User: The target is an HPt domain-containing protein from Telmatospirillum.

Target sequence: MSDKDSVEAAPSVEIDGERHFLVDQERLAILSEALGESKLTELTLTARQSILESAGELRANWQTGDVHAAGRSAHRLVGVAANFGWPALAAVARVIERACHDGTDGRQHAPQFEEILAASLAALSISPAG

Starting binder: SIFDLEFKSDEDLVKAVIEAIKKGDPEDFDKLLDAVIDYAKKNPSEAVKEALVEILEQILKYFNQ

Reply: All structures and binding effects here are a prediction model's presumably reasonable guesses, not measurements.

User: Determine whether the binder variant L56→V/Q65→M is predicted to retain, exceed or fall short of the starting design's binding.

Reply: It falls far short. Originally, L56 in binder helix 3 rests against the target's L43 and F84, while terminal Q65 only grazes target R76. The variant cannot be placed reliably, so its contacts are unknown. Valine may be too short for that hydrophobic patch. The start remains the reference.

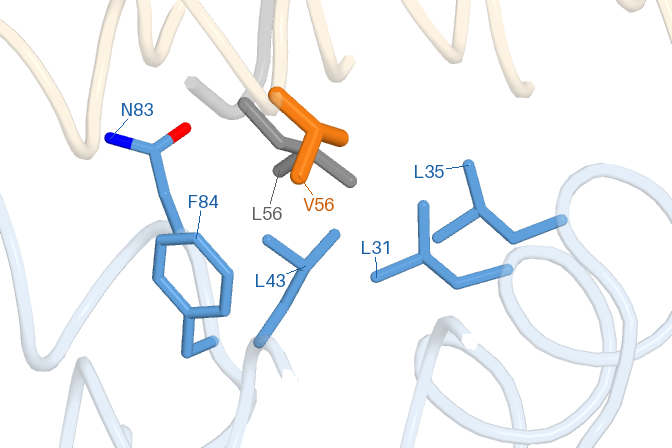
L56→V near target L43 and F84, with the old side chain gray, the new one orange and target residues blue. Only one of the repeated predictions is pictured each time, with dashes for its possible hydrogen bonds; the text goes by what most predictions agree on, which may be fewer bonds.

User: Is predicted binding impaired by V53→A/Q65→V?

Reply: Yes, severely. V53 in helix 3 leans on the target's K39, whereas alanine only skims L35, K39 and L43. Binder position 65 loses its faint contact. Reduced nonpolar coverage is a plausible cause, though the mutations are not separated.

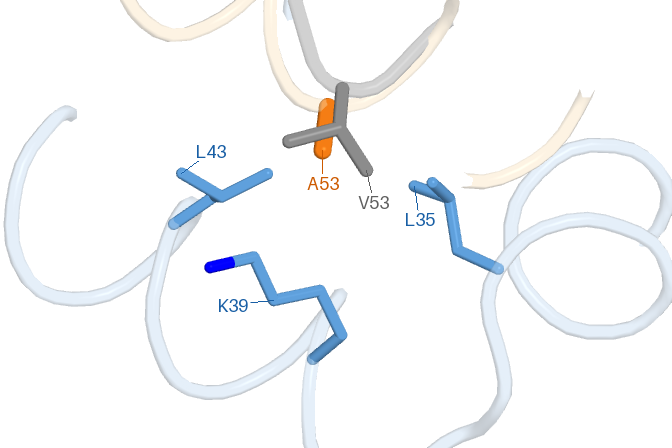
V53→A beside target L35, K39 and L43.

User: Does D30→G/F63→Y bring about stronger predicted binding than the reference's?

Reply: Yes, stronger binding is predicted. In helix 2, glycine gives up D30's hydrogen bond to target N83. In helix 3, tyrosine covers the target's R76, G79 and V80, as phenylalanine does. Binder E57 also loses its salt bridge to target K39. These contacts don't explain the gain, and neither mutation can take sole credit. Both enter the reference.

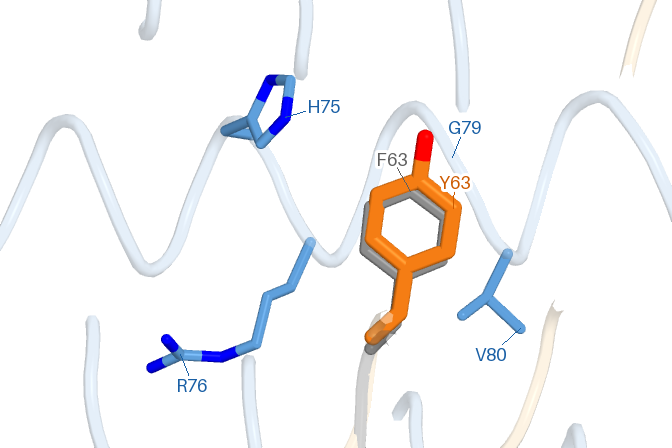
F63→Y beside target H75, R76, G79 and V80.

User: True or false: L56→M/L60→K would outperform the reference in predicted binding.

Reply: False, it would underperform. Methionine keeps the target's L43 and F84 and adds L31 and L35. But lysine at 60, also in helix 3, abandons target T46, A47 and F84 for L43 and comes close to the positive K39. Binder K49 and L52 shift toward target A34. Charge repulsion and lost hydrophobic contact probably outweigh methionine's reach.

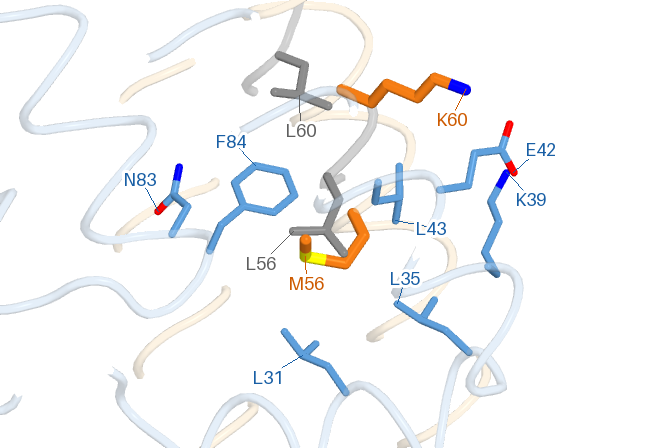
L56→M/L60→K among target L31, L35, K39, L43 and F84.

User: Determine whether L33→E/Y63→Q retains, exceeds or falls short of the reference's modelled binding.

Reply: It falls far short, and no dependable binding arrangement emerges. In the reference, L33 in helix 2 lies against target N83, and Y63 covers target R76, G79 and V80. Replacing both with flexible polar side chains probably removes too much nonpolar surface.

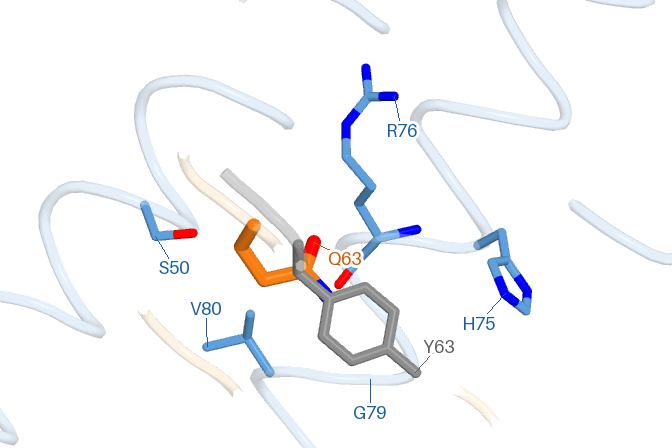
Y63→Q near target R76, G79 and V80.

User: Is binding expected to be impaired by L60→A/Y63→N?

Reply: Yes, badly. Alanine still meets the target's T46, A47 and F84, with a backbone hydrogen bond to S50, but asparagine keeps only a glancing contact with R76. Binder N64 loses its bond to S50, while binder D25 and P26 gain bonds to target H75 and N83. These apparently cannot replace two bulky side chains.

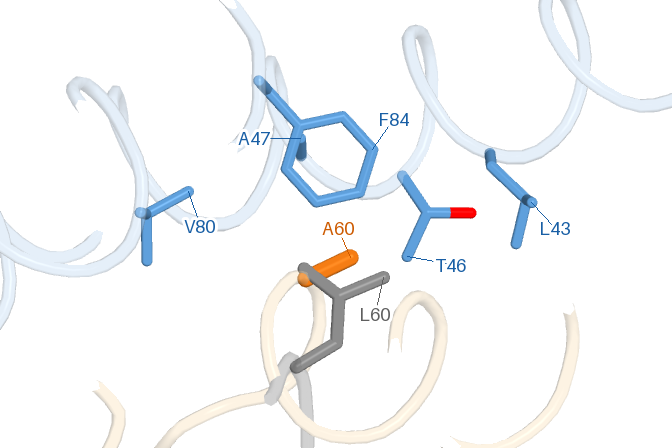
L60→A beside target T46, A47 and F84.

User: Does L33→Q/L60→V bring about stronger computed binding?

Reply: No, it weakens greatly. Glutamine trades leucine's packing against target N83 for hydrogen bonds to N83 and R27. Valine retains the target's T46, A47 and F84. The contacts alone don't explain the drop, although polar groups pay to shed water, and valine is smaller and less helix-friendly than leucine.

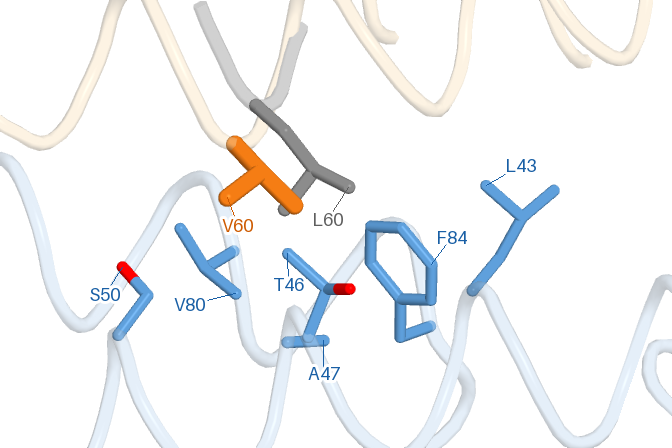
L60→V beside target T46, A47 and F84.

User: True or false: K49→F/Y62→F would beat the reference in predicted binding.

Reply: False, it would do far worse. K49 in helix 3 lies along the target's L35, while phenylalanine meets A34 instead. Binder position 62 makes no lasting target contact either way. A rigid ring may fit this spot less well than lysine's flexible chain.

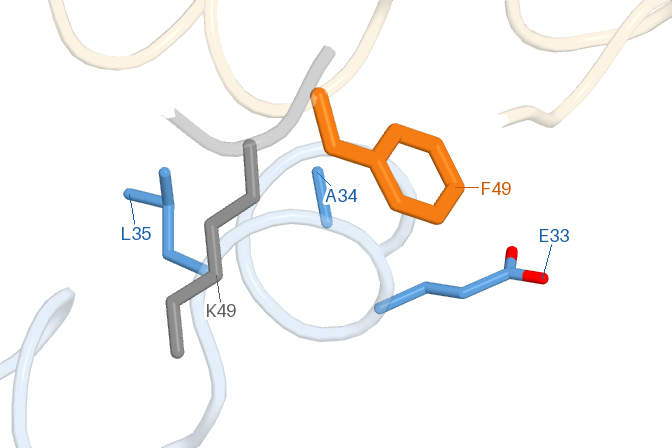
K49→F near target E33, A34 and L35.

User: Determine whether D34→E/I59→E retains, exceeds or falls short of the reference's predicted binding.

Reply: It falls short by a wide margin. Glutamate at 34 in helix 2 preserves the salt bridge to target R27. Glutamate at 59 in helix 3 keeps isoleucine's contact with target N83 and adds a hydrogen bond. The contacts reveal no clear fault, but partly burying a charge at 59 could be costly.

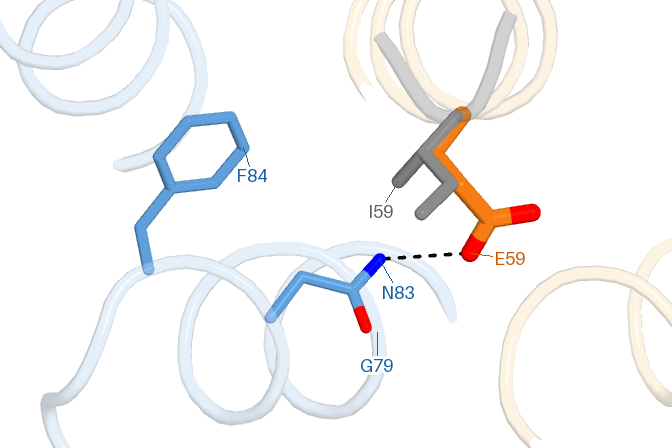
I59→E beside target G79, N83 and F84.

User: Is modelled binding impaired by G30→P/Y63→F?

Reply: Yes, impaired. Proline presses on target N83, which glycine only brushes. Phenylalanine keeps the target's R76, G79 and V80 and adds H75, which binder E27 now hydrogen-bonds. The added contacts don't account for the decline; proline may strain helix 2, or tyrosine's hydroxyl may matter.

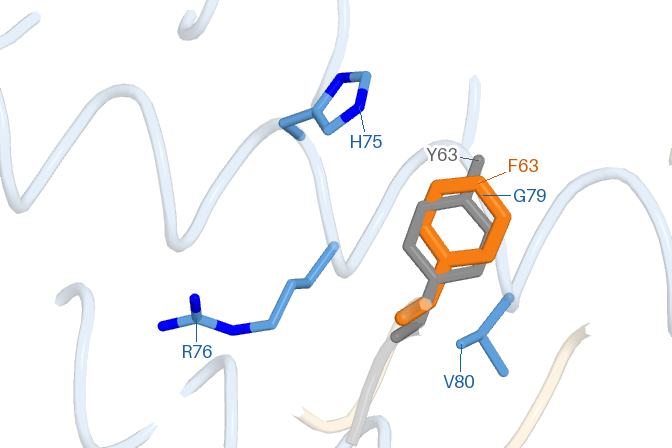
Y63→F beside target H75, R76, G79 and V80.

User: Does K22→E/V53→I bring about stronger predicted binding?

Reply: Yes, stronger binding results in the prediction. Isoleucine keeps valine's contact with target K39 and also reaches L35. Position 22 in binder helix 1 stays off the interface, while binder E27 settles against target H75 with a hydrogen bond. Better hydrophobic filling is plausible, though the charge reversal may contribute. The reference now carries both mutations.

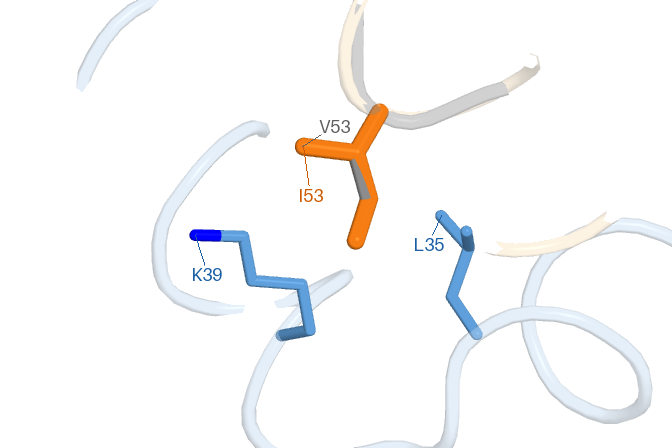
V53→I beside target L35 and K39.

User: True or false: L33→F/S45→T would outperform this reference in computed binding.

Reply: False, it would underperform badly. Phenylalanine extends leucine's contact with target N83 to R27 and L31, but binder E27 loses its hydrogen bond to target H75. Binder loop position 45 stays clear of the target. The larger ring may disturb how helix 2 sits.

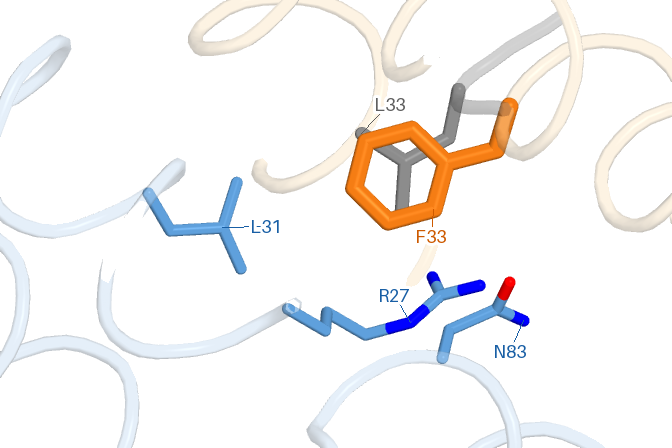
L33→F beside target R27, L31 and N83.

User: Determine whether I18→D/L33→F retains, exceeds or falls short of the reference's expected binding.

Reply: It falls far short. The ring again meets the target's R27, L31 and N83, and binder E27 leaves target H75 altogether. Neither residue at binder position 18 engages the target, though aspartate could destabilize helix 1. Suspicion grows around the shared L33→F.

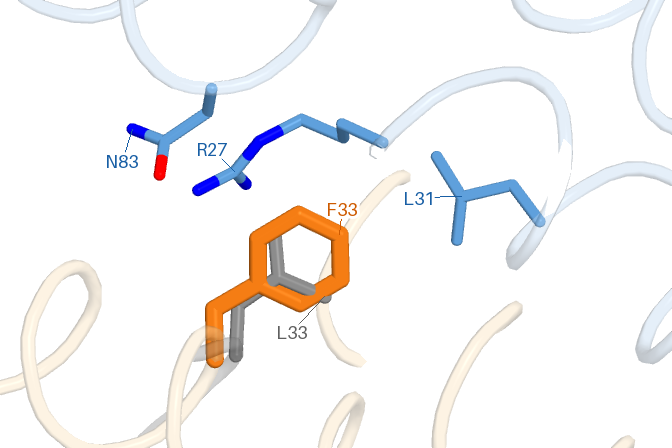
L33→F with target R27, L31 and N83.

User: Is predicted binding impaired by L33→F/N64→S?

Reply: Yes, heavily. Phenylalanine makes the same contacts, and serine in the binder's tail loses N64's hydrogen bond to target S50. Binder K41 gains a salt bridge to target E26. Repeated losses with different partners suggest that position 33 suits a ring poorly.

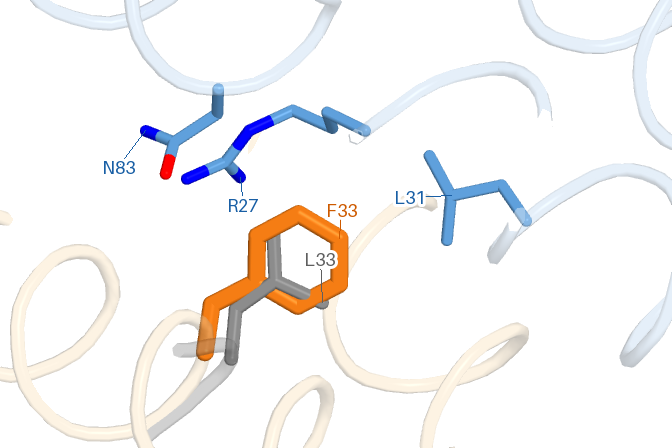
L33→F near target R27, L31 and N83.

User: Does L60→P/N64→R bring about stronger modelled binding?

Reply: No, it weakens sharply. Proline keeps the target's T46 and F84 but loses A47. Arginine exchanges the bond to target S50 for a salt bridge with target E53, and binder E27 leaves target H75. Proline lacks a backbone hydrogen-bond donor and probably distorts helix 3.

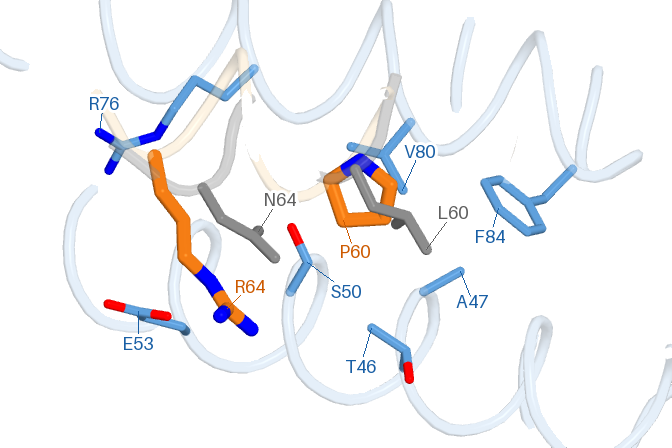
L60→P/N64→R among target T46, A47, S50, E53 and F84.

User: True or false: E27→Y/I37→D would outperform the reference in predicted binding.

Reply: False, it would trail far behind. Tyrosine forfeits E27's hold on target H75. I37 in helix 2 nestles among the target's R27, I30 and L31; aspartate forms a salt bridge with R27 and still touches I30, but loses L31. A charge probably suits this largely greasy patch poorly.

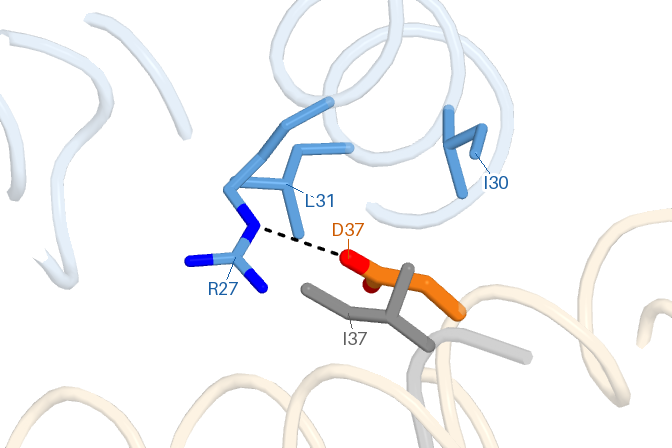
I37→D beside target R27, I30 and L31.

User: Determine whether L52→I/N64→S retains, exceeds or falls short of the reference's predicted binding.

Reply: It roughly retains it, and the reference is unchanged. Isoleucine in helix 3 keeps target L35 but loses L31, while serine gives up the hydrogen bond to target S50. Both contacts seem dispensable, which further implicates phenylalanine in the L33→F/N64→S result.

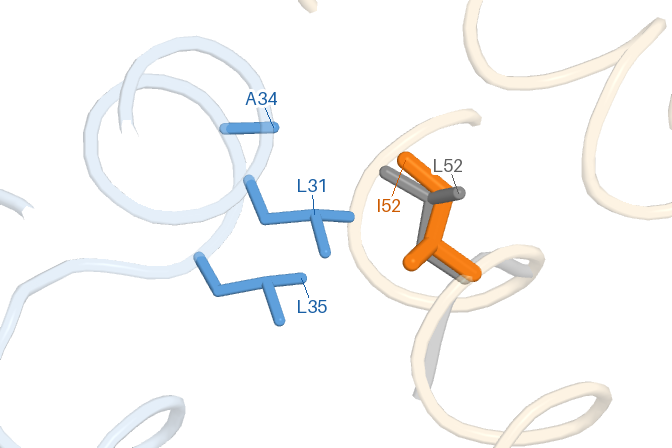
L52→I near target L31, A34 and L35.

User: Is computed binding impaired by K49→Y/Y63→F?

Reply: Yes, markedly. Tyrosine at 49 moves from target L35 to A34, just as phenylalanine does there. F63 adds target H75 to the ring's usual contacts, while binder E27 stops resting against that histidine. A ring at 49 again looks unfavorable, but the lost hydroxyl at 63 may share the blame.

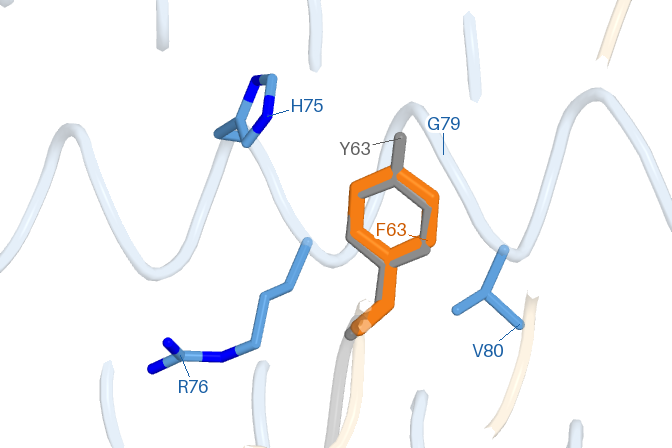
Y63→F with target H75, R76, G79 and V80.

User: Does L33→Y/I53→E bring about stronger predicted binding?

Reply: No, it weakens greatly. Tyrosine spreads from target N83 to R27 and L31 and hydrogen-bonds to N83's backbone, but binder E27 loses target H75 and binder I37 loses target R27. Glutamate at 53 still touches target L35 and K39, without a salt bridge. Crowding at 33 and a charge beside leucine could both hurt.

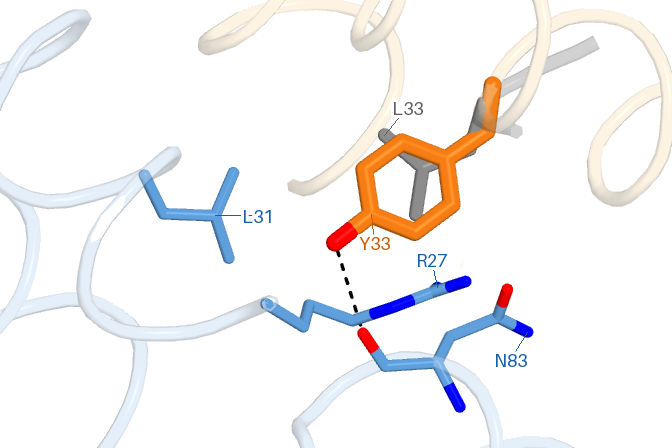
L33→Y beside target R27, L31 and N83.

User: Which design is best overall, and what does this target want?

Reply: The best carries K22→E/D30→G/V53→I/F63→Y. It is predicted to bind far better than the start, with a confidently modelled interface.

Its sequence: SIFDLEFKSDEDLVKAVIEAIEKGDPEDFGKLLDAVIDYAKKNPSEAVKEALIEILEQILKYYNQ

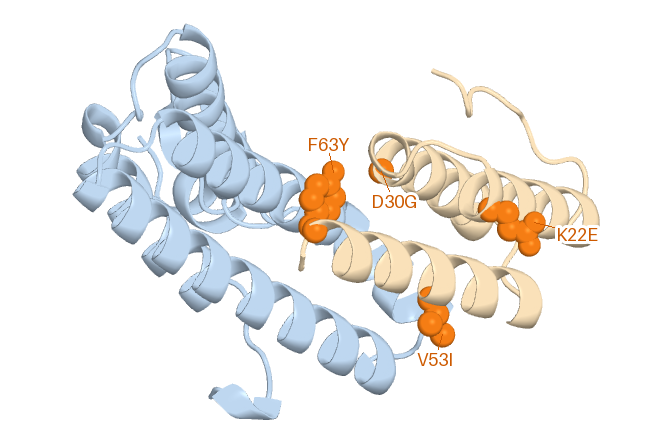
The final complex, with the target pale blue, the binder pale orange and side chains that differ from the start as orange spheres.

The predictions favor a well-fitted nonpolar face on binder helices 2 and 3, though paired mutations leave individual roles inferred. Binder I37 covers target R27, I30 and L31; L52 and I53 meet target L35; L56 and L60 flank target F84; and L33 and I59 lie against target N83. Position 63 favors an aromatic ring, apparently tyrosine, over target R76, G79 and V80.

Around that face, binder D34 and E57 form salt bridges with target R27 and K39, binder E27 bonds to target H75, and binder K49 lies along target L35. Position 52 appears to tolerate isoleucine, and 64 serine.

The predictions disfavor rings at binder positions 33 and 49, smaller side chains at 53, 56, 60 and 63, charges at the nonpolar positions, and proline within the helices. Extra hydrogen bonds or salt bridges generally fail to make up for a poorer hydrophobic fit.